Biochemist: The target is a MoaD family protein from Eggerthellaceae, with this sequence: MLVKFFATYRQIAGCKSCDVPAPQDVLALMEELSKRWPEFRNLILNEDGTDKGDDVIIMVNGRHIEHLEGVATPLTEQDYVAVTPLVAGG

The starting minibinder is: NYEKEAEELLKYKNVKDLVFLLEIGDGLQMAFDKDKGMSKKILKQIADFAALQTKRLAAKGEKALVKHFGNFRAKVLARIKAQ

Predicted complex (target, then binder):
Amino acid sequence: MLVKFFATYRQIAGCKSCDVPAPQDVLALMEELSKRWPEFRNLILNEDGTDKGDDVIIMVNGRHIEHLEGVATPLTEQDYVAVTPLVAGG
Amino acid sequence: NYEKEAEELLKYKNVKDLVFLLEIGDGLQMAFDKDKGMSKKILKQIADFAALQTKRLAAKGEKALVKHFGNFRAKVLARIKAQ
């Protein structure tokens, strides 16, 4: 599954995009990204493991998850995910 | 030249593909961040671009993207004011 990063998230990941085995849903993706790059965890997840809400923009196949099932949105290997901070760095 | 890169990206005012719009926004945000001495003329064009996108996105119900471009616009306006 292709994941694209934008803004300061590109620097955290060290790439513009990466291939991630499709997890069950978007929340599981956020957990996987936080494991691979620990700097993501405090940017995208709360201490209790819930998502940071509007602080992170996540799009699945060109659709923001607010129009889907939020962080419970299921993922497949054919999906295309874009991840960007609500507030760009700088 | 970051101002020249910004001018090319500013031509994409009517992008329908939201991921491509994020690519354009990312390029503008990077140019803004990297060129601390960017001219007020270009900064005003970037602010106008961001304002246009927030209006279009609001009309489509894209709440998070409205906030995204609105936050960027606010940063650009703050730099213009600081000059």

Structural biologist: None of these binders has been made or assayed, so the structures and binding effects are all predictions.

Biochemist: What does p.His68Gln do in the binder's fourth helix?

Structural biologist: It is predicted to weaken binding. His68 rests against target Ile57 and hydrogen-bonds to the backbone of Pro85 and Leu86, whereas the variant has no reliable placement. Glutamine can also form hydrogen bonds, so the ring's shape probably matters. His68 stays.

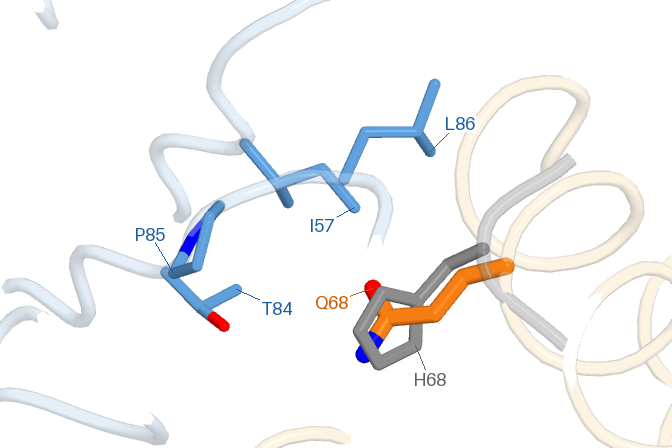
The binder's p.His68Gln is shown near Ile57, Pro85 and Leu86, with the old side chain gray, the new one orange and target residues blue. In every panel, a dashed line is a polar contact in that particular model; a bond that most other predictions lack is treated as absent in the text.

Biochemist: What about p.Glu23Tyr with p.Asp33Tyr, both in the second helix?

Structural biologist: Predicted affinity falls sharply. Glu23 forms a salt bridge with target Lys4 and lies against Phe6, while Asp33 touches target Gly90. The variant's binding mode is uncertain. Tyrosine cannot replace the charge pairing, though either substitution could be responsible.

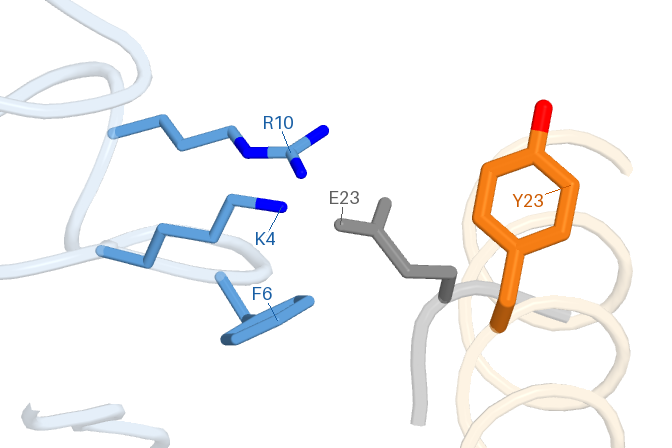
The p.Glu23Tyr substitution is overlaid on the earlier pose, beside target Lys4, Phe6 and Arg10.

Biochemist: And p.Glu23Met alone?

Structural biologist: That is computed to be unfavorable, and no dependable pose emerges. Methionine could in principle still cover target Phe6, but it offers Lys4 no negative charge. This suggests that Glu23 contributes more than packing, and the starting design remains the best so far.

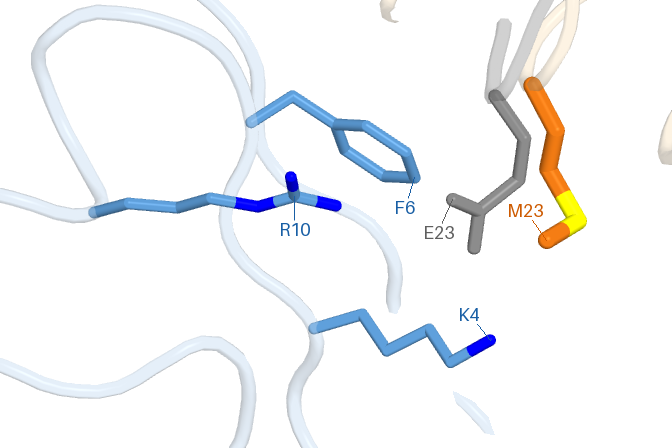
Here p.Glu23Met is superimposed on the earlier pose, near target Lys4, Phe6 and Arg10.

Biochemist: How does the binder fare with p.Gly27Arg in the second helix and p.Thr54Val in the third?

Structural biologist: Predicted affinity is higher, and this becomes the best design so far. Neither position touches the target consistently, before or after. Binder Leu22 even loses contact with target Met59, and binder Lys67 with target Leu86, so the contacts don't explain the gain. Replacing a flexible glycine might steady the helix, but the two effects cannot be separated.

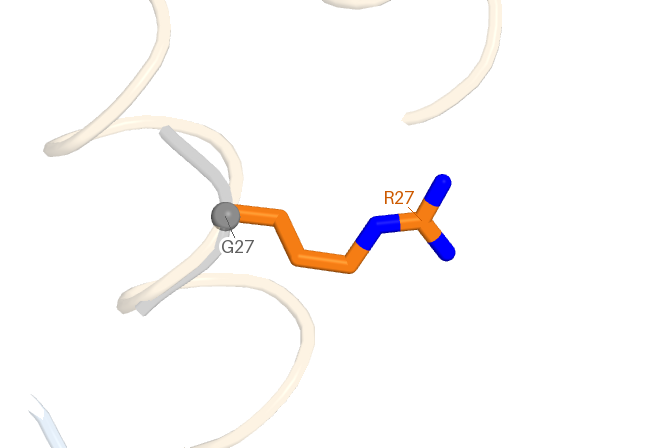
This view of p.Gly27Arg has no target residue close enough to draw.

Biochemist: On that new background, what comes of p.Val19Leu with p.Asp33Val?

Structural biologist: The pair is predicted to weaken binding. Val19 sits against target Tyr80 and Ala82; leucine keeps Tyr80 but trades Ala82 for Met59 and Gly62. Asp33 only grazes target Gly89 and Gly90, and valine makes no lasting contact. Binder Leu22 also shifts from target Thr84 to Met59. The longer side chain at 19 may disturb the fit, although it isn't tested alone.

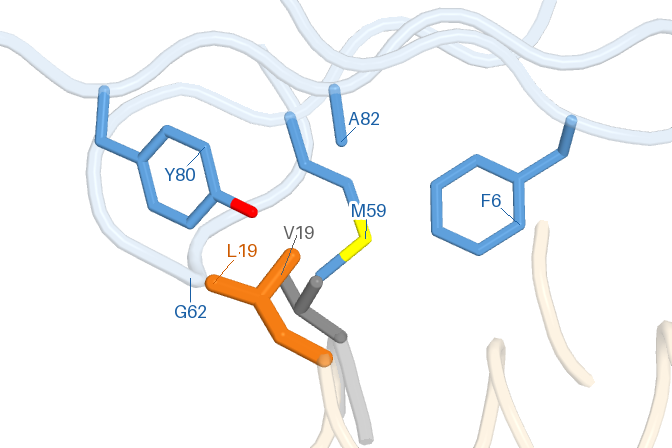
The p.Val19Leu substitution appears among target Phe6, Met59, Gly62, Tyr80 and Ala82.

Biochemist: What about p.Lys81Ala, near the binder's C-terminus?

Structural biologist: Predicted affinity is essentially unchanged. Neither lysine nor alanine engages the target, which presumably explains why the charge is dispensable. The substitution isn't carried forward.

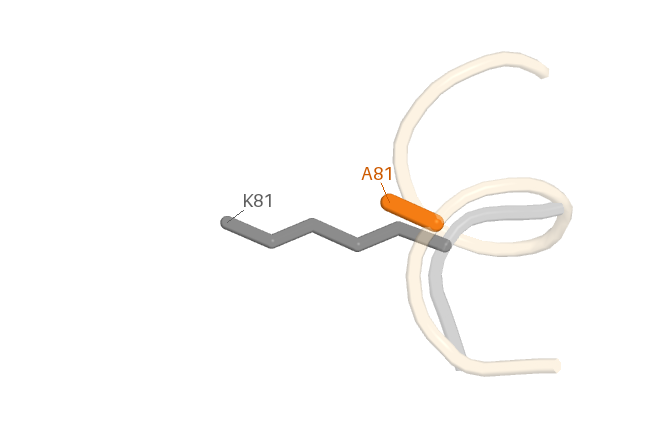
The binder's p.Lys81Ala is shown with no target residue in drawing range.

Biochemist: And p.Phe20Asp, in the second helix?

Structural biologist: It is computed to be about neutral. Despite following Val19, this position makes no steady target contact as either a ring or an acid. Binder His68 gains a hydrogen bond to the backbone of target Pro85, without evident benefit. Phe20 is retained.

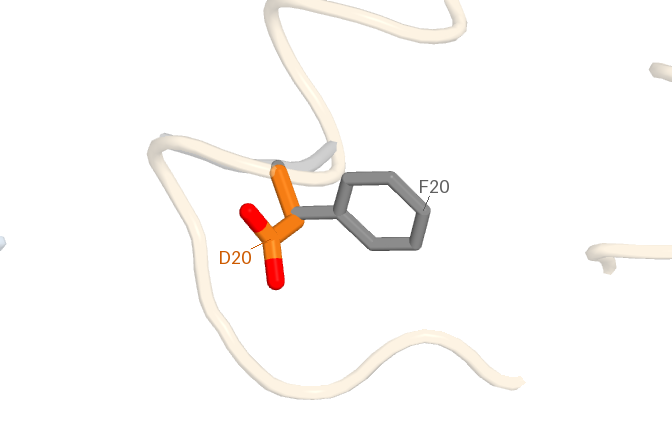
A close-up shows p.Phe20Asp, with no target residue near enough to include.

Biochemist: What happens with p.Ala64Arg and p.Lys67Gln in the fourth helix?

Structural biologist: Predicted affinity is lower. Ala64 nestles against target His64, and its backbone hydrogen-bonds to Glu66. Arginine keeps the His64 contact and forms a salt bridge with target Asp54, but loses the backbone bond. Meanwhile, glutamine gives up Lys67's own bridge to Asp54 and leans on target Leu86. Moving the positive charge apparently doesn't preserve the fit, though the blame could lie at either position.

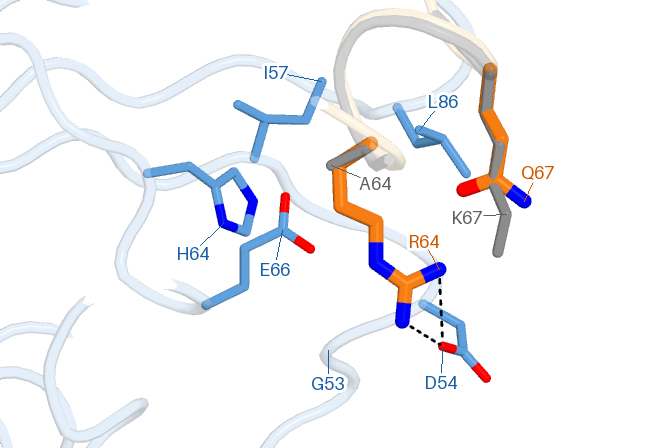
The p.Ala64Arg and p.Lys67Gln substitutions are drawn with target Asp54, Ile57, His64, Glu66 and Leu86.

Biochemist: How about p.Lys40Arg in the third helix?

Structural biologist: Predicted affinity stays about level. One positive side chain replaces another, and neither has a persistent partner on the target. The best design so far keeps its lysine.

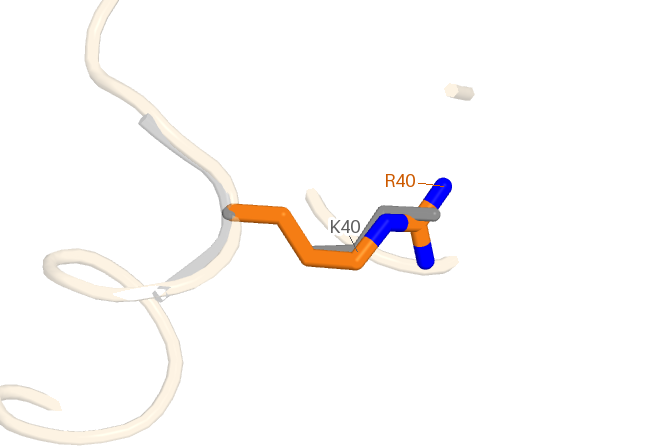
The p.Lys40Arg substitution is pictured without target residues, as none lies close enough.

Biochemist: What do p.Glu23Arg and the loop substitution p.Glu62Met do together?

Structural biologist: They are computed to be highly unfavorable, leaving no trustworthy pose. In the best design so far, Glu23 pairs with target Lys4 and Arg10, so arginine would plausibly be repelled. Binder Glu62 touches and hydrogen-bonds to target His67, while sitting near the like-charged Glu66. Methionine would relieve that repulsion but forfeit the bond. The charge reversal is a likely contributor, given the other substitutions at 23.

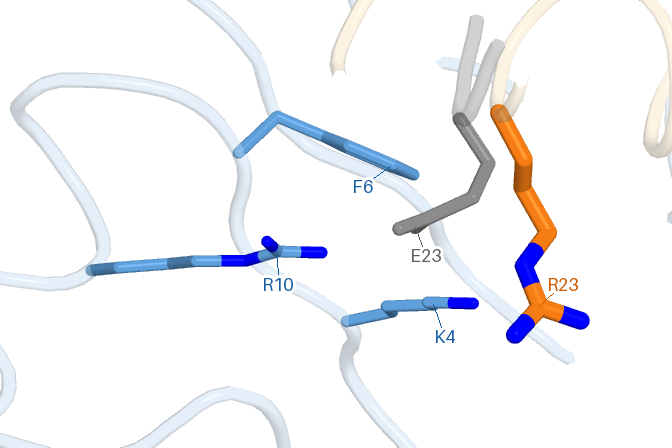
The p.Glu23Arg substitution is laid over the earlier pose, next to target Lys4, Phe6 and Arg10.

Biochemist: And p.Ala64Asn by itself?

Structural biologist: Predicted affinity falls steeply. Like alanine, asparagine contacts target His64 and hydrogen-bonds to Glu66, and it adds a hydrogen bond to His64. Binder His68 also gains a bond to the backbone of target Pro85, but binder Glu23 loses its salt bridge with target Lys4. Perhaps a larger residue here displaces the binder, which would fit the arginine variant too. Extra hydrogen bonds don't guarantee a better interface.

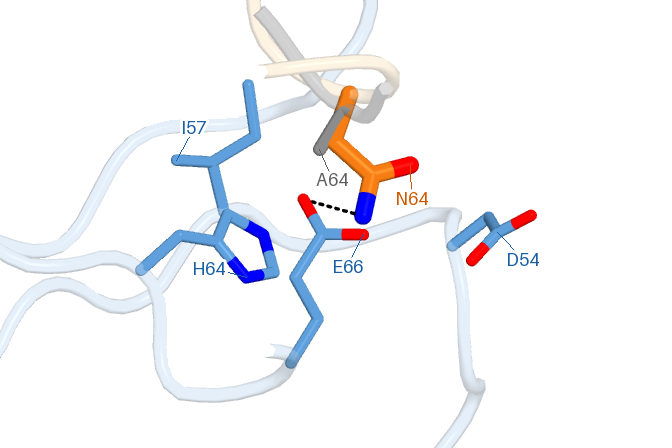
Target Asp54, Ile57, His64 and Glu66 surround the binder's p.Ala64Asn.

Biochemist: What about p.Glu62Tyr with p.Asn71Ile, which is in the fourth helix?

Structural biologist: These are predicted to weaken binding greatly. Tyrosine spreads across target His64, Glu66 and His67, removing the like-charge pairing but also the hydrogen bond to His67. Asn71 touches target Val87, and isoleucine adds Leu86. Binder Leu65 and Lys67 pick up contacts as well. The lost bond may matter, since methionine at 62 would also lack it, but neither variant isolates that position.

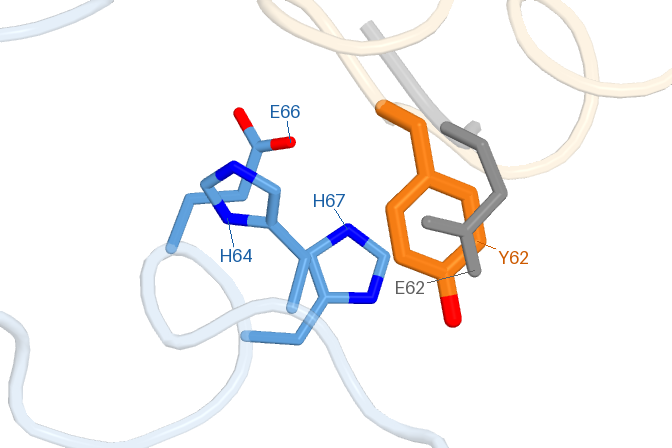
The p.Glu62Tyr substitution is displayed with target His64, Glu66 and His67.

Biochemist: What is the effect of p.Gln29Leu in the second helix?

Structural biologist: Predicted affinity rises substantially, making this the best design so far. Glutamine skims target Ala88 and Gly89, and leucine only brushes Val87, so direct contact explains little. Elsewhere, binder Val19 gains target Phe6, Leu22 exchanges Phe6 for Met59, and Asp26 settles against Ala7. Binder His68 and Lys75 lose hydrogen bonds to the backbone of target Leu86 and Ala88, respectively. My inference is that leucine, being nonpolar and helix-friendly, helps the whole interface sit differently.

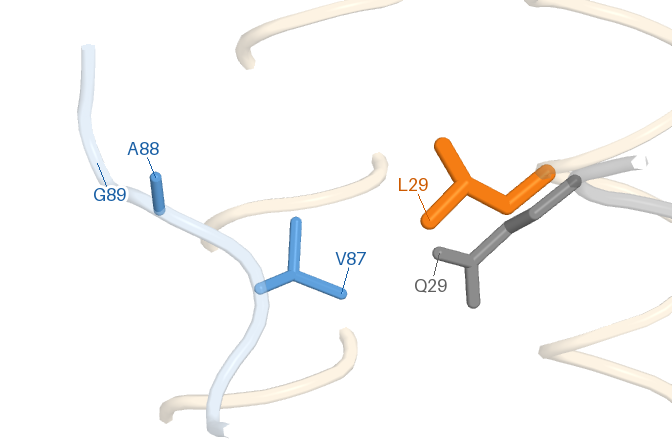
The binder's p.Gln29Leu is seen alongside target Val87, Ala88 and Gly89.

Biochemist: With Leu29 in place, how do p.Leu22Gln and p.Leu65His fare?

Structural biologist: Predicted affinity is far lower, and the complex can't be modelled with confidence. Both leucines press on target Met59, from the second and fourth helices, and Leu22 also meets Thr84. Polar replacements probably suit this greasy patch poorly, though their separate costs are unknown.

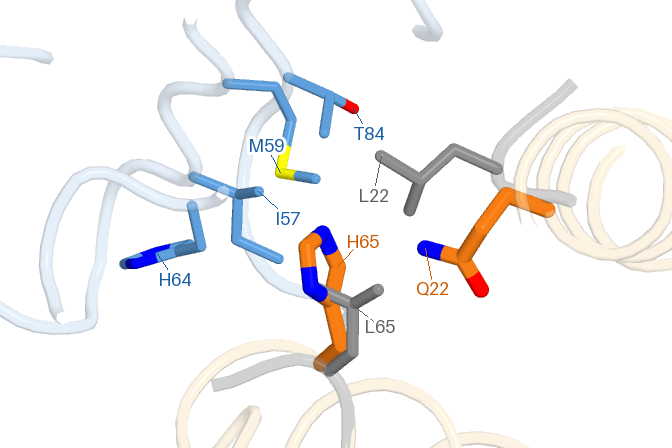
The p.Leu22Gln and p.Leu65His substitutions are overlaid on the earlier pose, with target Ile57, Met59, His64 and Thr84.

Biochemist: And p.Leu18Asn, in the second helix?

Structural biologist: It is computed to be strongly unfavorable. Leu18 also lies against target Met59, and with asparagine no clear binding mode remains. A shorter, polar side chain would cover methionine less well and be costly to bury, so hydrophobic bulk seems important here.

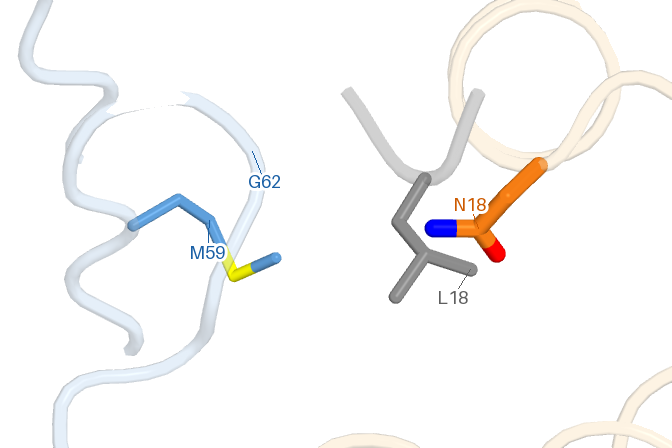
Here p.Leu18Asn is placed on the earlier pose, beside target Met59 and Gly62.

Biochemist: What comes of p.Asp26Lys with p.Lys63Met?

Structural biologist: Predicted affinity drops a long way, and the binder's placement becomes uncertain. Asp26 touches target Phe6 and Ala7, hydrogen-bonds to the Ala7 backbone and forms a salt bridge with Arg10. Lysine would confront that arginine with a like charge. Lys63, in the fourth helix, bonds to target Glu66 through its backbone, which methionine could also do. That makes position 26 the likelier cause, without proving it.

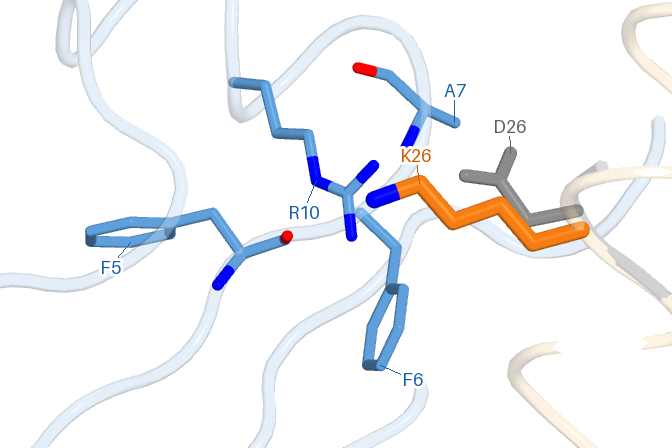
The p.Asp26Lys substitution is superimposed on the earlier pose, near target Phe5, Phe6, Ala7 and Arg10.

Biochemist: What about p.Leu22Ile with p.Asp26Leu?

Structural biologist: This combination is predicted to weaken binding severely, and it yields no convincing pose. Leucine at 26 can supply neither the salt bridge to target Arg10 nor the side-chain hydrogen bond to Ala7. Isoleucine at 22 stays nonpolar, but branches closer to the backbone and may fit target Met59 and Thr84 differently. Either or both could matter.

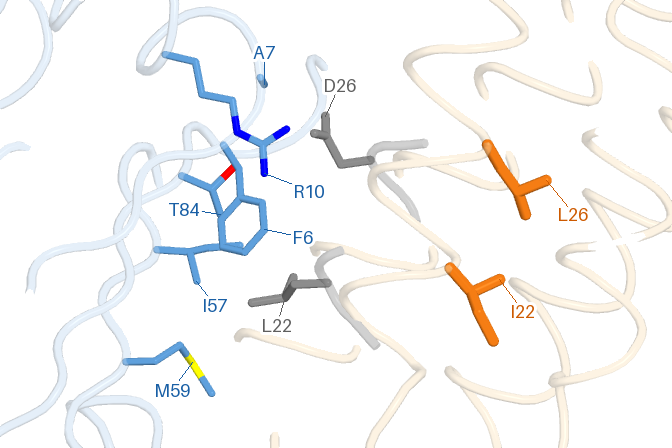
The p.Asp26Leu and p.Leu22Ile substitutions are laid onto the earlier pose, with target Phe6, Ala7, Arg10, Ile57, Met59 and Thr84.

Biochemist: How does p.Val19Lys turn out?

Structural biologist: Predicted affinity is much lower, with no reliable docking position. Val19 now tucks among target Phe6, Met59, Tyr80 and Ala82. Lysine would bring a long, charged side chain into that largely nonpolar space. Together with the leucine variant, this suggests a preference for something compact and hydrophobic.

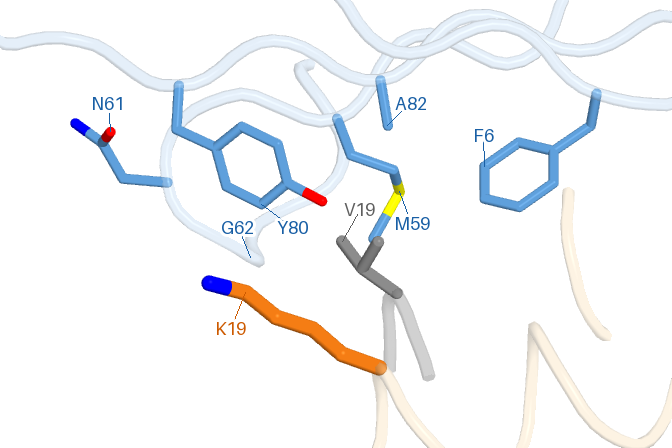
An overlay on the earlier pose shows p.Val19Lys among target Phe6, Met59, Gly62, Tyr80 and Ala82.

Biochemist: And p.Leu22Tyr with p.His68Ser?

Structural biologist: They are computed to be very unfavorable, and the pose is again in doubt. Tyrosine may crowd Leu22's place against target Met59 and Thr84. Serine is probably too short to replace His68, which here contacts target Ile57, Leu86 and Val87 and hydrogen-bonds to the Val87 backbone. Their contributions can't be separated, and neither is kept.

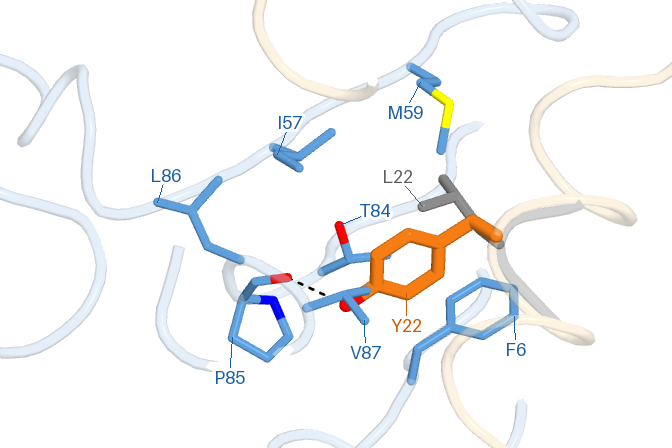
The p.Leu22Tyr substitution is shown with target Phe6, Ile57, Met59, Thr84 and Val87.

Biochemist: Which design is best overall?

Structural biologist: The one carrying p.Gly27Arg, p.Gln29Leu and p.Thr54Val. Its predicted affinity is far higher than the starting design's, and its interface is modelled confidently. Its sequence is: NYEKEAEELLKYKNVKDLVFLLEIGDRLLMAFDKDKGMSKKILKQIADFAALQVKRLAAKGEKALVKHFGNFRAKVLARIKAQ

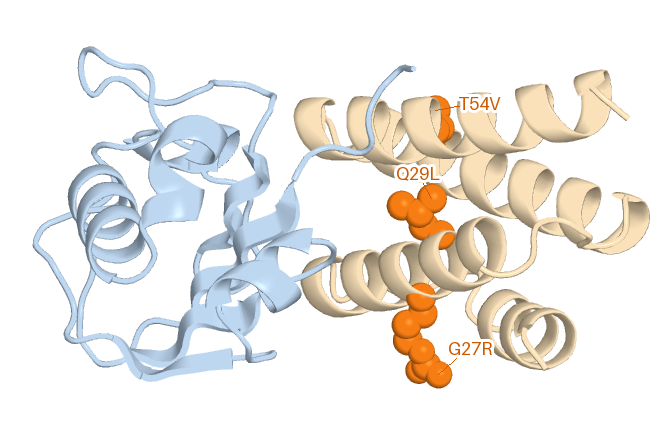
The final complex shows the target in pale blue and the binder in pale orange, with side chains that differ from the start as orange spheres.

Biochemist: So what does this target want from a binder?

Structural biologist: The predictions favor a hydrophobic center, with binder Leu18, Leu22 and Leu65 on target Met59, and a compact Val19 between target Phe6, Tyr80 and Ala82. Beside it, they favor acids at binder positions 23 and 26, facing target Lys4 and Arg10.

Along the fourth helix and the preceding loop, the favored design has Glu62 bonding to target His67, a small Ala64 against target His64, and Lys67 paired with target Asp54. Binder His68, Asn71 and Phe72 gather around target Val87, with histidine supplying both a ring and a hydrogen bond. Several of these positions change only in pairs, or never, so their individual requirements are less certain.

The predictions argue against polar or charged residues in the hydrophobic center, removing or reversing the two acids, enlarging Ala64 and replacing His68. Binder positions 20, 40 and 81 tolerate the substitutions tried. The computed gains come from positions with little or no direct contact, so the favored approach is to preserve the main interface side chains and vary the helices that support them.